The target was a DUF306 domain-containing protein from Rhodobacterales.

Target sequence: MLRAIALVPLLALLQCDKDETVAAYGAGGKIWRLQEIDRQPFQASATLSFSEEGRIAGEGPCNSYSGVQAAPYPWFEVKNLSATHMACPDLEAEGSYFAALMAMTQSEVSGDVLILRNEDGHEMVFTAAE

Starting binder sequence: MSEKWRERLRKLFIKIRSMSIEEIDEYAESVSEDPADRDQLPEIREMRESRARIDEYEEKLKKKR

In silico complex, binder last:
């Protein structure tokens, strides 16, 4: 009577979360350099990378930053943006960069071009660094 | 509406990402004639605009070489 059939419901607890973010659709493994916001050349330097599954990181004009981006492609949503606190001449451009990035809701990538957009018609164009 | 609609749109984005502009235009025409899919036309038009923007920028990059 003691047939304790070892209930190993472990398979029910294993959920494989495949990376479904834009990183899996061509954006991963590259450093993206910002070129334009709303069709205007960005006058400072900013980079974006998809550093780990569900995360982003990069270099703003003044500060390094990181955050969460776990929305599945084509969706885009930056949360928990955290940056260092250095002051430099381009701090206003940095504020504009972070505000734009936090406002984006969709992504599209092909080759060495990444475009972020939102419902208000705002956009950011990045190109892959070589 | 939110979850099922988002997933339906996501599948549409994935389908369209491999198409050329010409293929997207042909697809939009076929969708416009199908009552089951015609509600997706506004999104297909936005995806076309996004693809055209990428193609424009890729052409810019080629000219810099």
């Amino acid at each position: 009577m003691l047939r304790a059939i070892a209930l190993v419901p472990l398979l029910a607890l294993l959920q494989c979360d495949k990376d479904e973010t834009v990183a899996a659709y061509g954006a991963g493994g590259k450093i993206w350099r910002l070129q334009e916001i709303d069709r205007q050349p960005f006058q400072a330097s900013a980079t974006l990378s998809f550093s780990e599954e569900g995360r982003i990181a990069g270099e703003g004009p003044c500060n390094s930053y990181s955050g969460v981006q776990a929305a599945p492609y084509p969706w885009f949503e930056v949360k928990n943006l955290s940056a260092t606190h250095m002051a430099c001449p381009d701090l206003e451009a940095e504020g504009s960069y972070f505000a734009a990035l936090m406002a984006m809701t969709q992504s599209e990538v092909s080759g060495d071009v990444l475009i972020l957009r939102n419902e208000d018609g705002h956009e950011m164009v990045f190109t892959a660094a070589e | 509406m939110s979850e099922k609609w988002r997933e339906r749109l996501r599948k549409l984005f994935i389908k369209i990402r491999s198409m050329s502009i010409e293929e997207i235009d042909e697809y939009a025409e076929s969708v416009s004639e199908d009552p089951a899919d015609r509600d997706q036309l506004p999104e297909i038009r936005e995806m076309r605009e996004s693809r055209a923007r990428i193609d424009e920028y890729e052409e810019k990059l080629k000219k810099k070489r």

All structures and binding outcomes described here were predicted by a model, and none was measured.

The first design carried R6I in the binder's first helix and E58H in its third, and it came out behind the starting sequence in the prediction. Isoleucine lay against the target's W75 as arginine had. Histidine replaced a glancing glutamate, hydrogen-bonding to the backbone of target S110 and touching V113, while binder R53 lost its close fit against target E123. These contacts did not clearly explain the setback, and the starting sequence remained the incumbent.

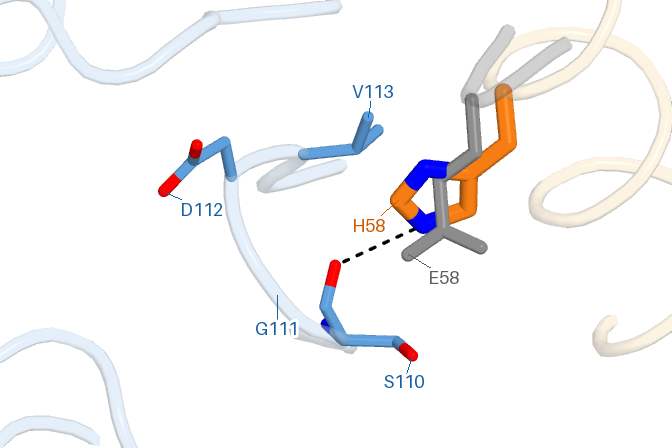
E58H is shown near target S110, G111 and V113, with the old side chain gray, the new one orange and target residues blue. In every panel, a dashed line is a polar contact in that particular model; the description keeps to bonds found in a majority of the models.

With I14T, L61M and R65S, predicted affinity decreased. In the first helix, I14 had rested against the target's Y25 and Y73, whereas the smaller, more polar threonine kept no lasting contact. M61, in the third helix, still met target T127 and added D112, and the binder's last residue stayed clear of the target either way. Lost hydrophobic contact at position 14 was a plausible cause.

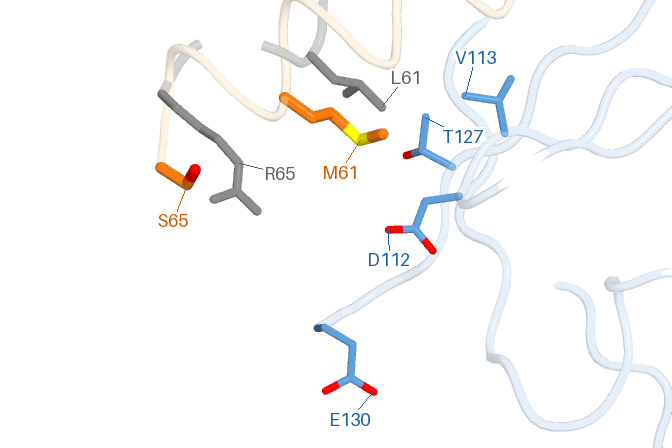
L61M and R65S appear with target D112, V113, T127 and E130.

Pairing S50T with R53Q in the third helix made binding more likely, by the model. Serine had only grazed the target's E108 and R117; threonine, with its extra methyl group, fitted against both and hydrogen-bonded to R117. Glutamine gave up arginine's salt bridges to target E36 and E123, but hydrogen-bonded to R117 and E123 and removed a positive charge from beside target R39. Either mutation could have supplied the gain, and both entered the new incumbent.

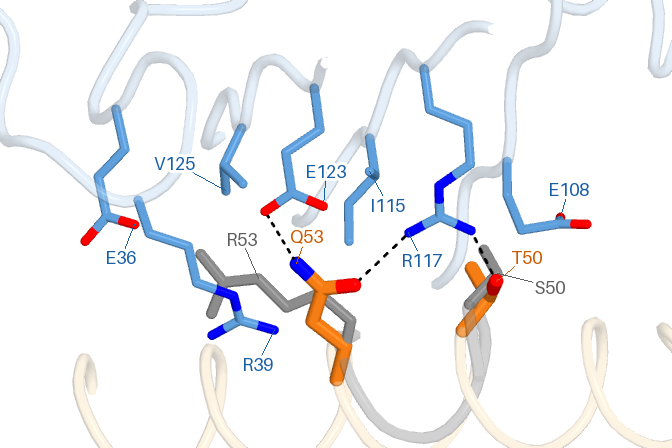
S50T and R53Q are drawn among target E36, R39, E108, R117 and E123.

Next came I14A and Y57W, and predicted affinity decreased sharply. Tryptophan in the third helix covered the same target residues as tyrosine: Q35, E36, V113, V125 and T127. Alanine lost hold of target Y25 and Y73, and nearby binder residues R10 and R17 no longer lay against target P74 and Y73, respectively. This again suggested a need for hydrophobic bulk at position 14, although the larger ring at 57 may have shared the blame.

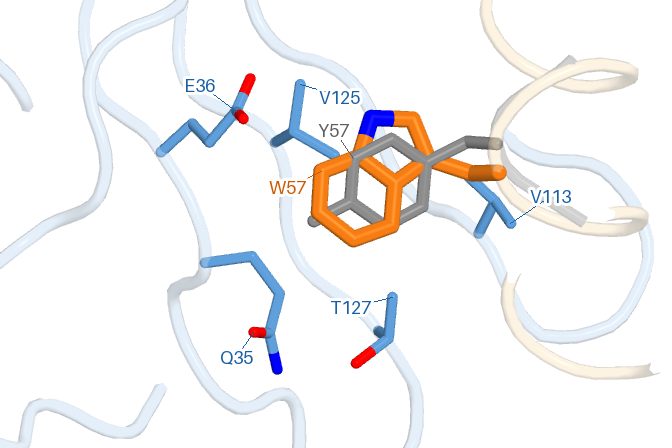
Y57W is shown with target Q35, E36, V113, V125 and T127.

M47H, alone in the third helix, came out ahead in the prediction and was carried forward. Methionine had made no stable contact, while histidine settled against the target's E108, where a polar ring plausibly suited the carboxylate. Binder E46 also gained a salt bridge to target R117, and binder R51 a hydrogen bond to target S110, although the binder's T50 and Q53 lost some contact with R117. Part of the benefit may therefore have come through neighbours.

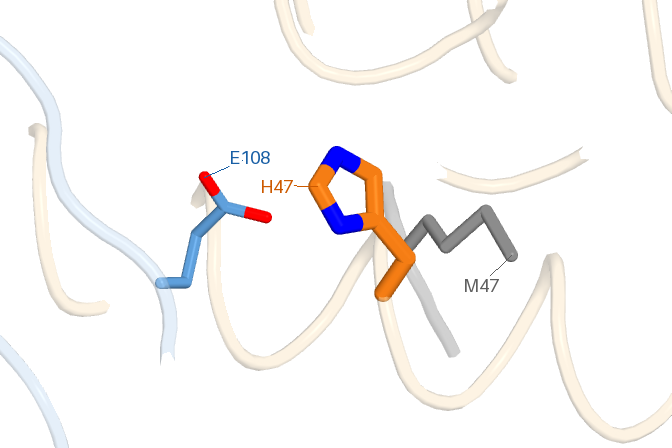
M47H is shown beside target E108.

The following design combined R6K, E43F and the reversion Q53R, and its predicted affinity increased. Lysine preserved the contact with target W75, and position 43, in the third helix, engaged the target neither before nor after. The restored arginine regained salt bridges to target E36 and E123, perhaps outweighing repulsion from the adjacent R39. Since both directions of the swap at 53 had now accompanied gains, neither residue could be declared preferable. This design became the incumbent.

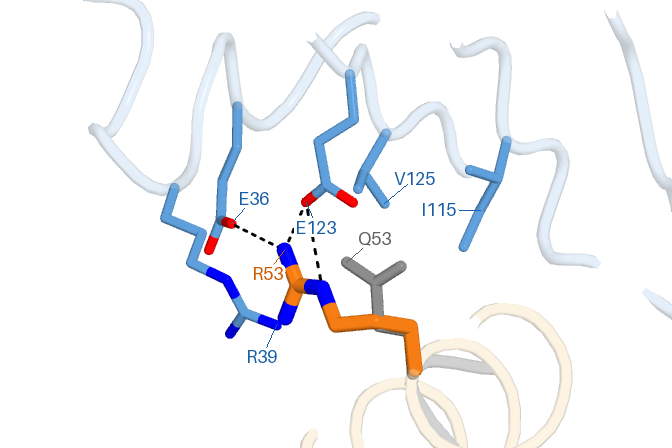
Q53R appears with target E36, R39, I115 and E123.

R10I with R51T left the binder less likely to bind, by the model. From the first helix, R10 had formed a salt bridge with target E20 and hydrogen bonds to Y25 and the backbones of E20 and Y73. Isoleucine offered only nonpolar contact with target P72 and W75. Threonine at 51 lost the hydrogen bond to target S110, so both mutations removed polar interactions that may have mattered.

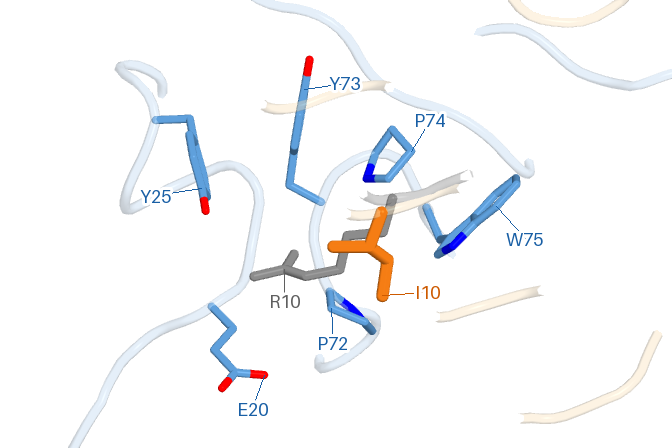
R10I is drawn with target E20, Y25 and the loop from P72 to W75.

The single mutation R17I fell far behind the incumbent in the prediction. This first-helix arginine had hydrogen-bonded to the backbones of target Y25 and V109, lain against Y25 and Y73, and paired with the charge of E108. Isoleucine merely brushed Y73 and E108, and binder I14 also slipped away from Y73. The site appeared to favor arginine's long reach and charged, hydrogen-donating tip.

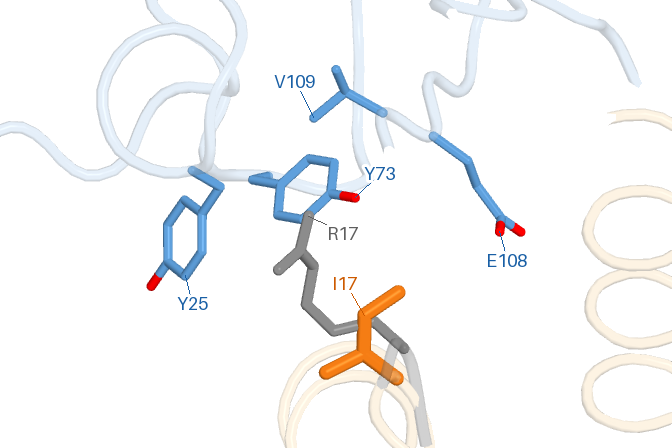
R17I is shown among target Y25, Y73, E108 and V109.

R17L, at the same position, caused a large decrease in predicted affinity. Leucine did stay against target Y73, but its side chain could supply neither the hydrogen bonds nor the salt bridge. The similar results for two differently branched hydrophobic residues pointed to the missing polar interactions more than to an awkward shape.

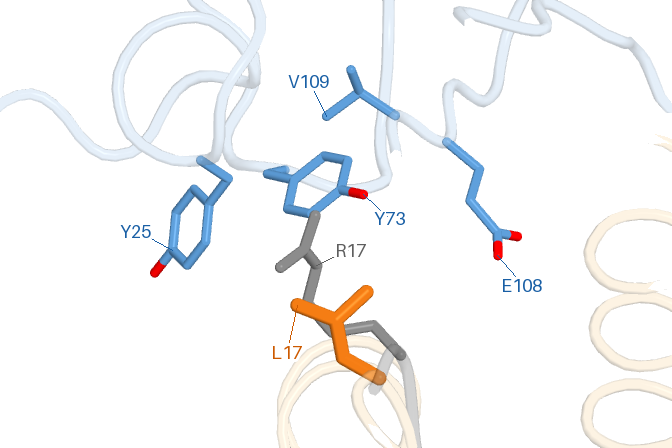
R17L is shown among target Y25, Y73, E108 and V109.

A design bearing F13S, R51S and I54H came out behind in the prediction. Serine in the first helix still touched target Y73 and P74, though with less surface to offer than phenylalanine. In the third helix, H54 retained isoleucine's contacts with target S110, V113 and I115 and added hydrogen bonds to the backbones of E108 and V113. However, binder S51 lost the bond to target S110, and binder H47 parted from target E108. The cost could not be assigned to one mutation.

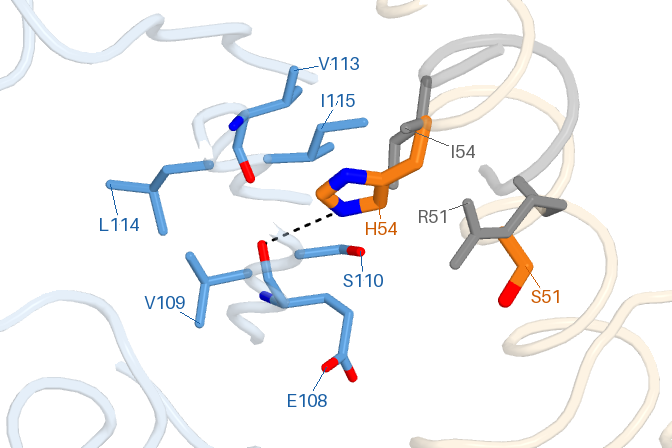
I54H and R51S appear with target E108, V109, S110, V113 and I115.

After H47K, the binder was much less likely to bind, by the model. Lysine hydrogen-bonded to target Q106 instead of resting against E108. Binder R17 meanwhile lost its salt bridge to E108 and its bond to the V109 backbone, and binder R51 let go of target S110. A positive charge near a glutamate might have looked attractive, but it seemed to unsettle the surrounding network.

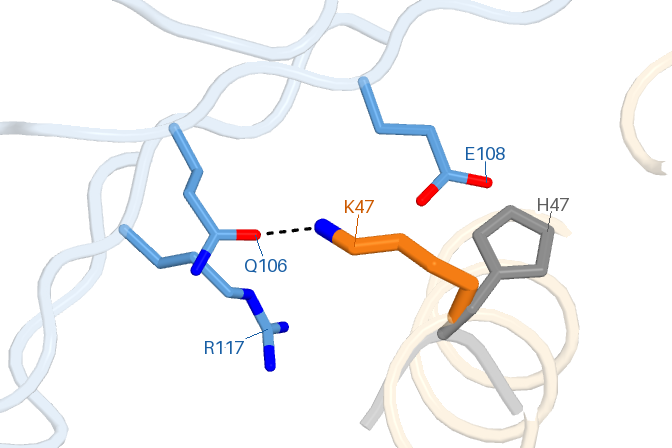
H47K is drawn with target Q106, E108 and R117.

Predicted affinity decreased when K6R and H47M restored two starting residues. Position 6 met target W75 as before, but methionine abandoned target E108, and the hydrogen bond from binder R51 to target S110 disappeared. This mirrored the earlier gain from M47H alone, making position 47 the likelier cause.

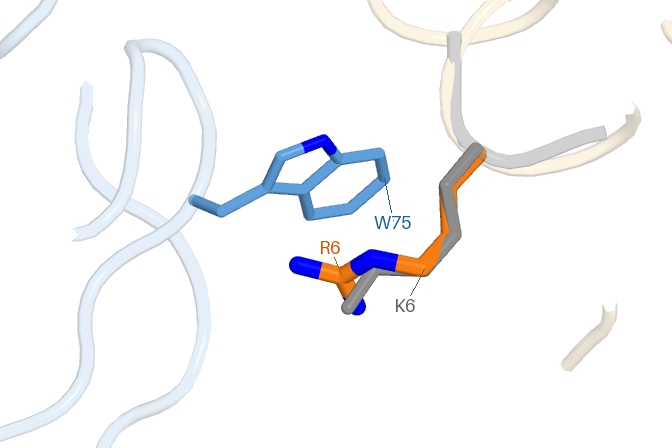
K6R is shown beside target W75.

R17G together with R53L finished behind the incumbent in the prediction. Glycine left only faint contact with target Y73 and E108. Leucine exchanged the salt bridges at 53 for hydrophobic contact with target I115 and V125, and binder K60 lost its salt bridge to target E36. The decline was milder than with R17I or R17L. Perhaps L53 compensated, or glycine was easier to accommodate, but the design did not separate these possibilities.

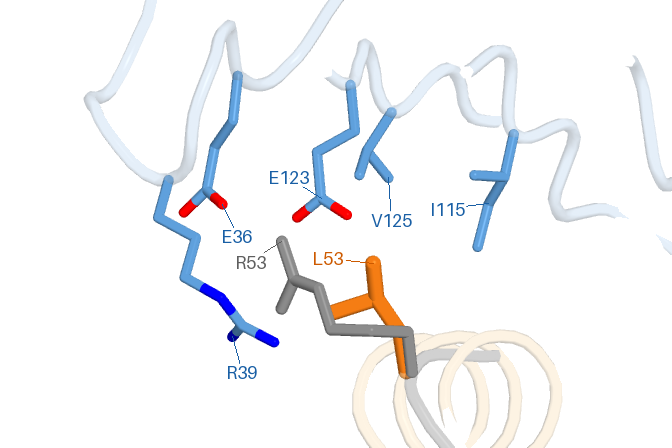
R53L appears with target E36, R39, I115, E123 and V125.

Two first-helix mutations, R10V and F13V, brought a steep decrease in predicted affinity. V10 still touched target P72 and P74 but lost arginine's polar bonds to E20, Y25 and Y73. V13 reached target Y73 and P74 with a smaller side chain than phenylalanine. Simply staying in contact with this loop was apparently insufficient.

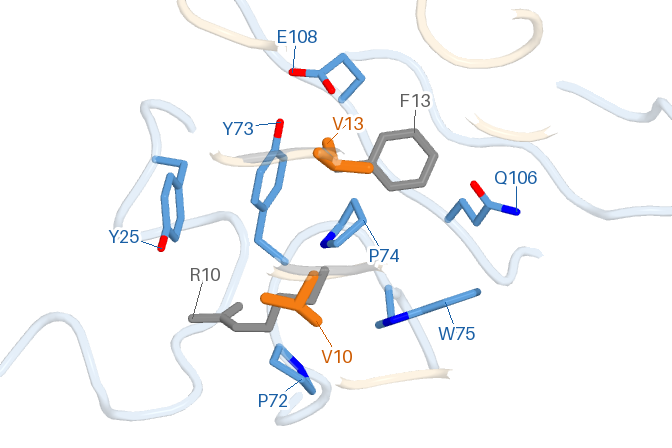
R10V and F13V are drawn with target Y25, P72, Y73 and P74.

E46D, in the third helix, came out about level in the prediction, and the incumbent was kept. The shorter aspartate scarcely reached target R117, with which glutamate had formed a salt bridge. That bridge therefore seemed to contribute little, as often happens when charges can interact with water instead.

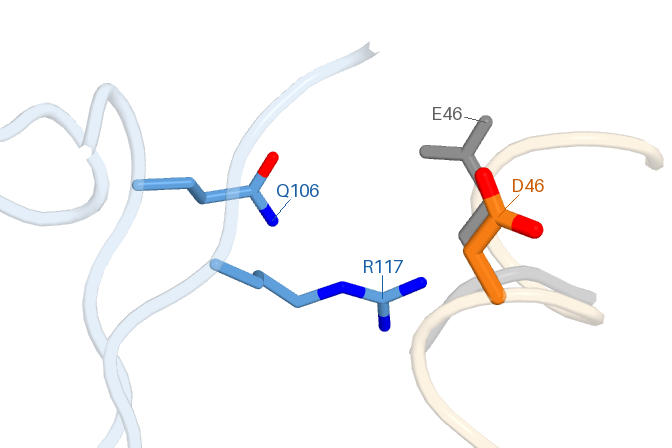
E46D is shown near target Q106 and R117.

R51Y put the design far behind in the prediction. Arginine's hydrogen bond to target S110 gave way to a tyrosine that lay against E108 and S110 and hydrogen-bonded to E108, while binder T50 lost touch with target I115. Losing the S110 bond or the positive charge may have hurt, but the contacts did not explain so large a drop.

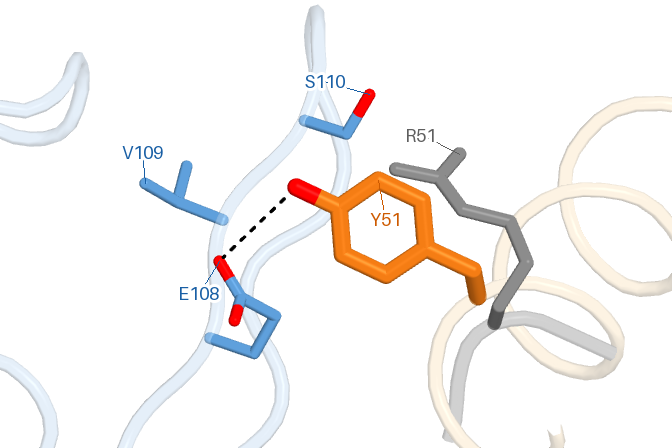
R51Y appears with target E108, V109 and S110.

The best design overall was the sixth, which differed from the start by R6K, E43F, M47H and S50T and came out far ahead of it in the prediction.

Final binder sequence: MSEKWKERLRKLFIKIRSMSIEEIDEYAESVSEDPADRDQLPFIREHRETRARIDEYEEKLKKKR

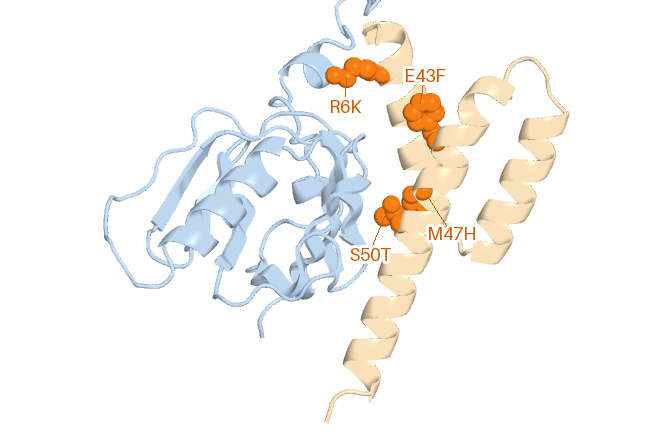
The final complex is shown with the target pale blue, the binder pale orange and the side chains that differ from the start as orange spheres.

In the binder's first helix, the predictions favored arginine at 17, reaching target E108 and the backbones of Y25 and V109. They also appeared to favor arginine at 10, facing target E20, and substantial hydrophobic residues, F13 and I14, against the target's Y25, Y73 and P74, although these positions were changed only in combinations. Either lysine or arginine at binder position 6 could cover target W75.

In the third helix, the predictions favored histidine at 47 beside target E108 and arginine at 51 beside target S110. Binder T50 and R53 accompanied gains without being isolated, I54 and Y57 covered the hydrophobic strand surface around target V113, and position 46 tolerated a shorter acid. By the model, the changes to avoid were nonpolar replacements for binder R10 or R17, smaller residues at 13 or 14, lysine or methionine at 47, and giving up the arginine at 51, even for a side chain that touched more of the target.